A protein surface that mixes greasy side chains with charged ones poses a double problem: a binder has to cover the former without stranding the latter away from water or a partner. The site here was such a surface, mostly helical, on a bacterial helix-turn-helix motif protein.

The target sequence was: MATPLGEKIRELRKAKGYTLDRLAELTESSKSYIWELENKSPPRPSADKIAKIAAALGVTADYLIDPTETMGVEDATDNAFFRKYRKMDPATKDKVRRMVDLLGEDE

The starting design, a 90-residue minibinder, was: SSRAVREALRIFLLAYNFAELGNVKGTIYPAREFLSHVRRVLPKSREKYREVHSLFAEIMLSAMRAKAEADGGSEESLESVEELERFFAQ

This is the structural model for those sequences.
């Protein structure tokens, strides 16, 4: 009934604490379309829609569409962050590192 | 402590993804969540909170401005940047 893509979207959405309404809003989709993706076997979304869903859920598009990816939700989000971080320019990387340092000093 | 930092970075990623796409509404939701989380982690250090806020704002605005420039500076893209500026100016 649900597809591997749909199961991943559902798991990620619930892990982020998003309602169907919230994910629909963030991906410029209808609530019913997101529900259908999670619970039925609709045609695969366009690459553009996949990218929006991946961005909203904090993972890579490859993670979503590859049925062999079994990485856990938190690990998938950490991986997406590191992939993004490595592509940031040096000034942005420096700012992120400074924020991390500040947050770690006060824990 | 690594748990609180990792959670902050996960929320950061969500906001950053939308900023890169030029989606101001998609940026503001996780940006508000990020700043709320940072306030909880840094409850007694207003100076550190202000620095994190400033760094975060600079990153998000830089990303959204870059996207607006790549899109040719359309009216819609510039209005989105202005909306994000107003969000951080509060």

All structures and binding effects below were computed, not measured, so however plausible they remain predictions.

The first design carried E58D in binder helix 3, where the glutamate lay against target K95 and formed a salt bridge with it. Predicted binding was unchanged, and the starting design stayed. The shorter aspartate still touched K95 but lost the bridge, suggesting that this ion pair was worth little.

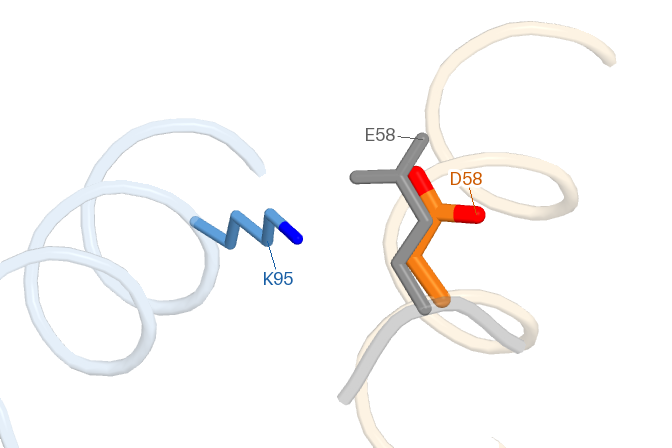
E58D beside target K95, with the old side chain in gray, the new one in orange and the target in blue. Only one of the repeated predictions is pictured each time, with dashes for its possible hydrogen bonds; the description keeps to bonds found in a majority of the models.

Next came R10H and V52I together. In helix 1, R10 touched target E74 and T77 and paired with the charges of E74 and D78; in helix 3, V52 rested on target M99 and L102. Predicted affinity was higher, and this became the best design so far. H10 stayed against E74 and T77 and hydrogen-bonded to D78, while binder R6 gained salt bridges to target E74 and D75. I52 kept the valine's contacts and also reached target L103. Fuller hydrophobic packing or a better arrangement around the acids could have been responsible, but neither substitution was tested alone.

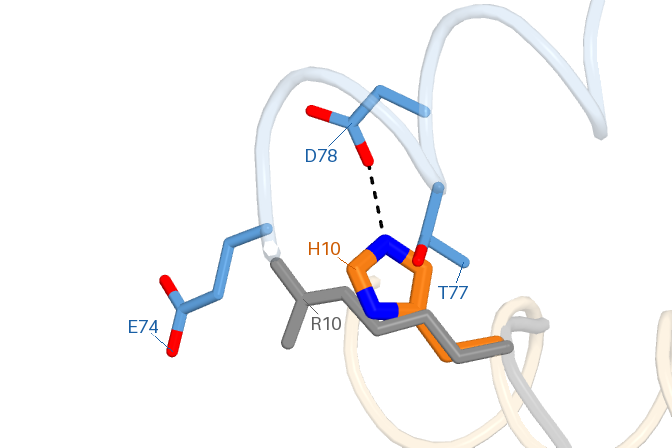
R10H with target E74, T77 and D78.

On that background, F18M replaced a helix 1 ring that sat against target L26 and A56. Predicted binding improved, and the substitution was carried forward with R10H and V52I. Methionine held both contacts and added target A55. Nearby, binder N23 gained a hydrogen bond to the backbone of target L26, and binder E20 settled against target K84. A flexible chain probably fitted this patch better than a rigid ring.

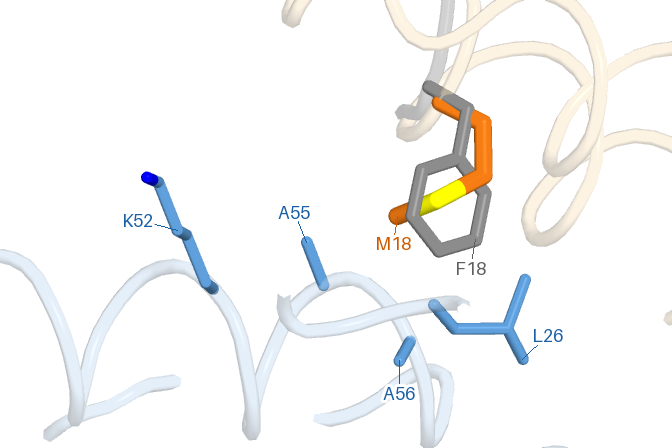
F18M among target L26, K52, A55 and A56.

S62E changed a helix 3 serine that had no lasting contact with the target. It made no real difference to predicted affinity and was not kept. The glutamate did form a salt bridge with target K95, but an exposed ion pair may only just repay the cost of displacing water.

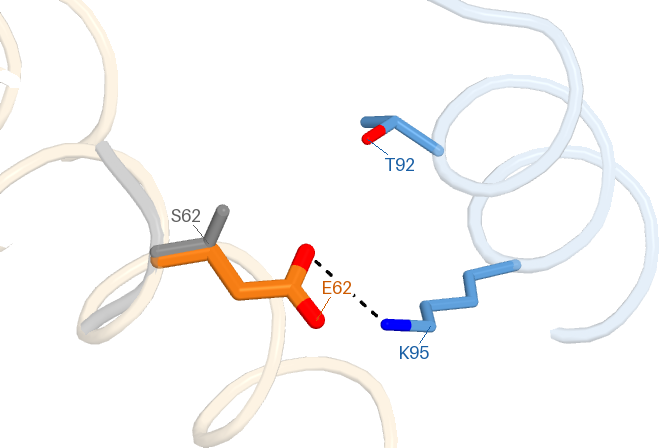
S62E near target T92 and K95.

S62E was then combined with E33R in helix 2, where the original residue likewise had no steady partner. Predicted binding matched that of the best design so far, and neither was retained. E62 again bridged to target K95, and R33 hydrogen-bonded to the backbone of target K16. Extra polar contacts at these positions apparently added little.

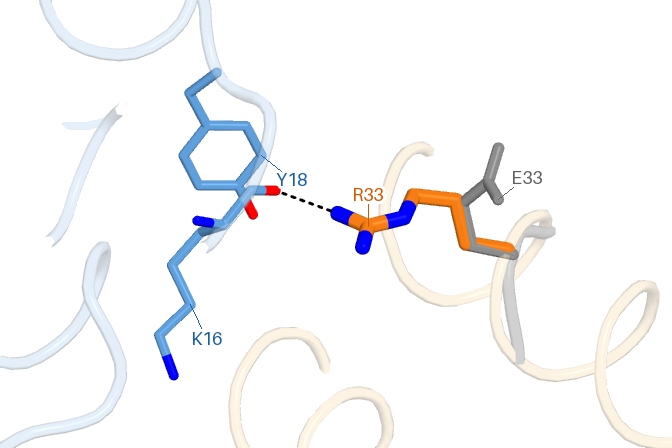
E33R with target K16 and Y18.

In the loop between binder helices 2 and 3, L42M altered a leucine touching target L103 and E107. This design was expected to bind about equally well, so leucine stayed. Methionine touched target L103 and D106, while binder V41 lost L103 and the backbones of binder K44 and S45 lost their hydrogen bonds to E107. The target's tail seemed able to shift at little cost.

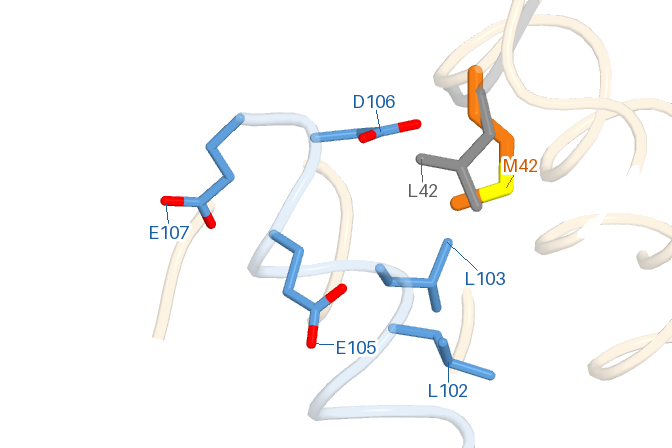
L42M with target L102, L103 and E105 to E107.

R46P, at the start of helix 3, replaced an arginine that did not engage the target. Predicted affinity held level, and the substitution was dropped. Proline made no steady contact either, and the bond from binder S45 to target E107 disappeared. Proline is often tolerated in a helix's first turn, which may have applied here.

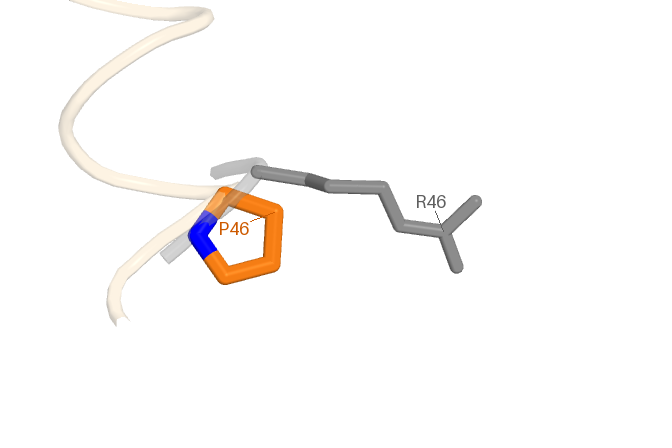
R46P, with no target residue close enough to be drawn.

Another design paired V5I in helix 1 with Y29F in helix 2. V5 lay against target V100 and L103, and Y29 against target R22. Predicted binding was unchanged, and both were set aside. I5 had the same partners as valine, while F29 kept R22 and added target Y18. Unless the effects cancelled, neither the added methyl nor the lost hydroxyl mattered much.

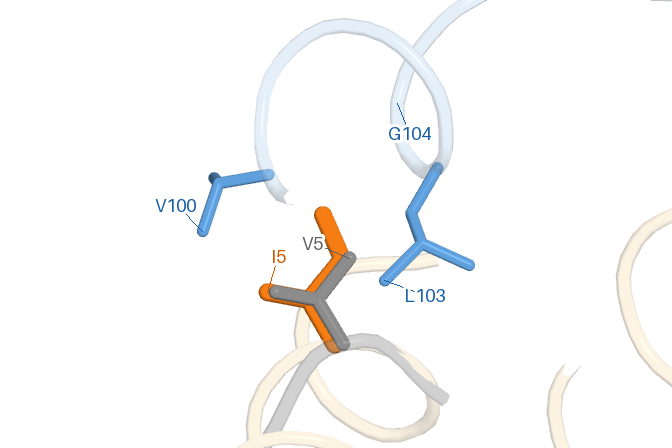
V5I, from the design with Y29F, beside target V100, L103 and G104.

V5I was also tried with E69A, which removed a helix 3 glutamate lacking any regular target contact. The pair was neither superior nor inferior by the score and was not adopted. I5 again covered target V100 and L103, and A69 stayed out of contact. Binder R3 gained a salt bridge to target E74, and binder S45 leaned on target E107, without evident benefit.

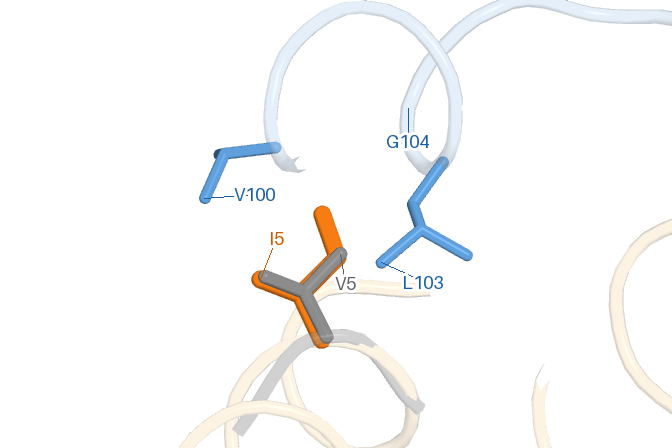
V5I, from the design with E69A, beside target V100, L103 and G104.

L14W enlarged a helix 1 leucine that only grazed target K16, Y18 and the stretch from A55 to G58. Predicted affinity was far lower, and leucine was retained. The tryptophan packed against target Y18 and hydrogen-bonded to it, while binder S45 lost its bond to target E107. Those contacts did not explain the drop, since the same bond had been lost harmlessly before. Possibly the indole was too bulky for a space bordered by so much of the target.

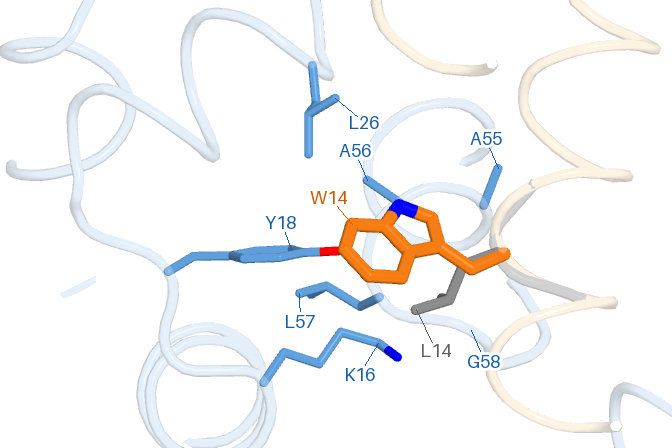
L14W among target K16, Y18, L26 and A55 to G58.

V41N put an amide in place of a helix 2 valine that touched target L103. Predicted binding stayed about the same, so the best design so far stood. Asparagine made no steady contact; binder V5 lost target V100, and binder L42 lost target L103 and E107. However, binder K44 now lay against L103 and hydrogen-bonded to the target backbone at L102 and L103, which perhaps compensated.

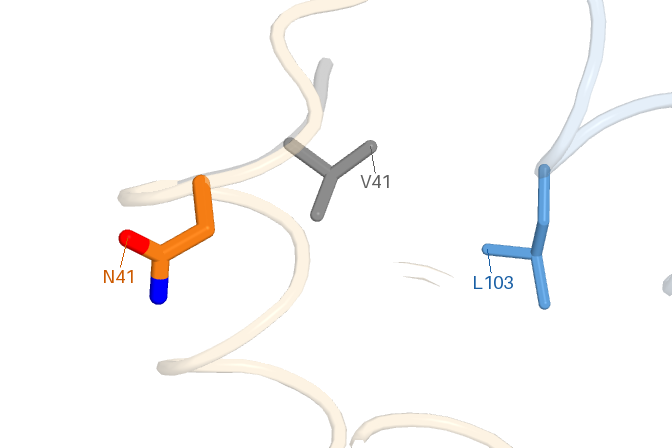
V41N next to target L103.

R6V and L55V were made together. R6, in helix 1, formed salt bridges with target D75 and D78, and L55, in helix 3, lay across target K95, R98 and M99. The result was expected to be neither a stronger nor a weaker binder, and was not kept. V6 only brushed D78, V55 lost R98, and binder H10 no longer packed against target E74. These contacts seemed more dispensable than they looked.

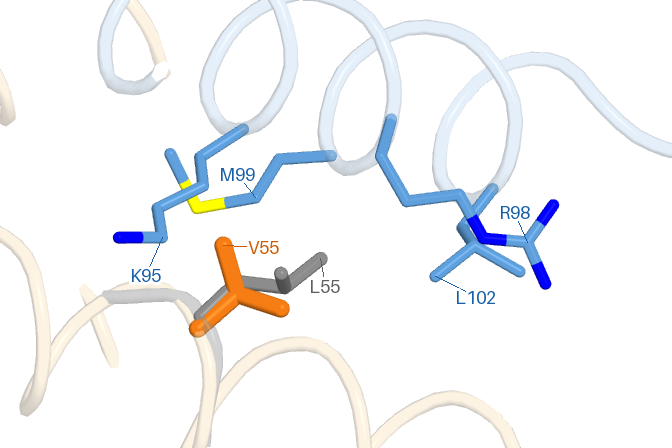
L55V with target K95, R98, M99 and L102.

L42H revisited the loop leucine beside target L103 and E107. There was no clear change in predicted affinity, and leucine remained. Histidine kept both partners and hydrogen-bonded to the target backbone at L102 and L103. Binder A8 reached L103 and binder I59 reached target V96 and M99, but binder V5 and V41 lost target V100 and L103, respectively. Gains and losses may have balanced.

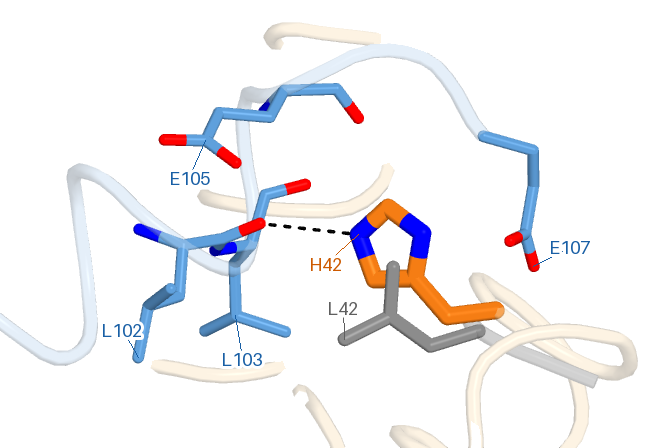
L42H with target L102, L103, E105 and E107.

In the same loop, P43Y replaced a proline that scarcely reached target E107. Predicted binding was unaffected, and the substitution was left behind. Tyrosine found no steady partner, binder L42, K44 and S45 lost contacts with E107, and binder K48 gained a salt bridge to target D106. The hold on the target's terminal residue again appeared unimportant.

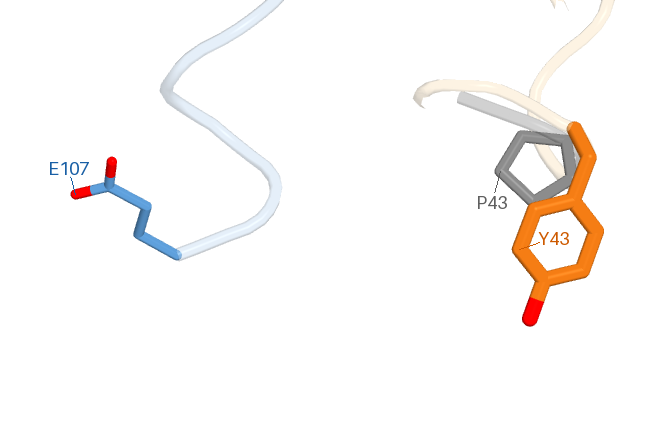
P43Y near target E107.

Y16F removed the hydroxyl from a helix 1 tyrosine lying against target K84 and M88. Predicted affinity was much the same, and tyrosine stayed. Phenylalanine preserved both contacts, suggesting that the ring did the packing.

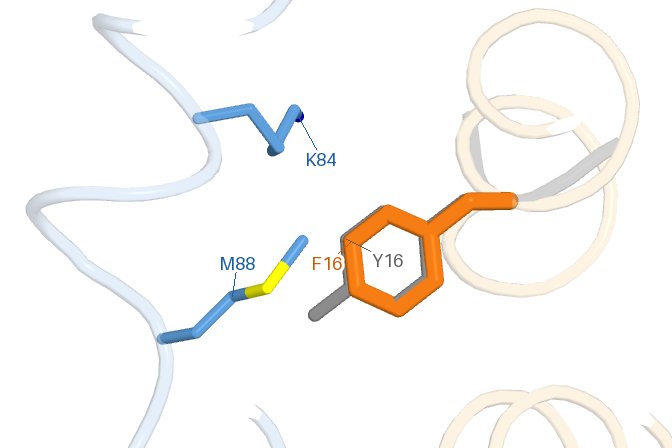
Y16F against target K84 and M88.

K48Q neutralized a helix 3 lysine that packed and paired with target E105 and hydrogen-bonded to the backbone of target D106. Predicted binding was unchanged, so lysine was kept. Glutamine hydrogen-bonded to E105 and touched target L102, while binder L42, K44 and S45 lost contacts with target E107. A neutral polar group apparently served as well as the charge.

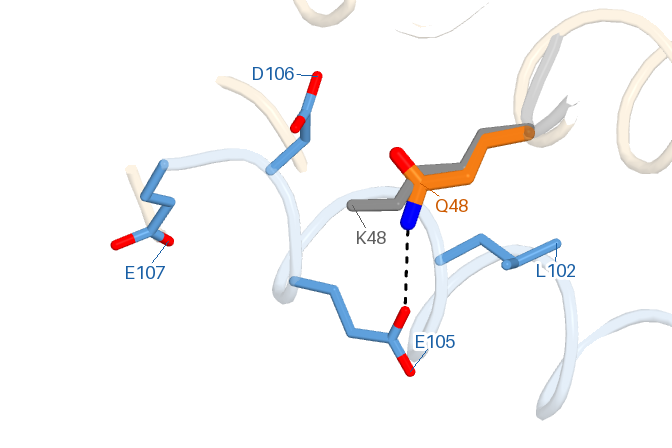
K48Q with target L102, E105, D106 and E107.

The best design overall carried R10H, F18M and V52I. Its interface was modelled with confidence, and its predicted affinity was far higher than that of the start.

Its sequence was: SSRAVREALHIFLLAYNMAELGNVKGTIYPAREFLSHVRRVLPKSREKYREIHSLFAEIMLSAMRAKAEADGGSEESLESVEELERFFAQ

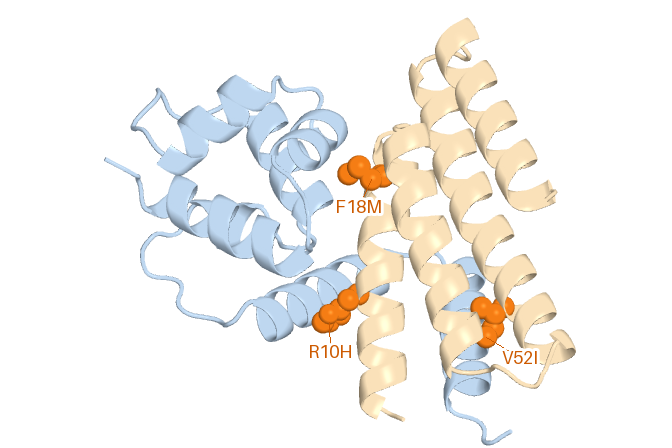
The whole final complex, with the target pale blue, the binder pale orange and the side chains that differ from the start as orange spheres.

The predictions favored a binder with a broad hydrophobic face. Binder L9, F12, L13 and Y16 covered the region around target F81 and M88, while V5, F34, V38, I52 and L55 covered the target helix bearing M99, V100, L102 and L103. Several of these were never varied, so their importance was inferred from contacts alone, as was that of binder N17 and E20, the polar partners of target K84.

The favored choices on the binder were a flexible hydrophobic methionine at 18 and, as a pair, histidine at 10 facing the target's acids with isoleucine at 52 facing its leucines. Either tyrosine or phenylalanine served at 16. The thing to avoid was tryptophan at 14, and by inference similar bulk there. Adding salt bridges to target K95 or reworking the contacts with the target's acidic tail brought no predicted gain.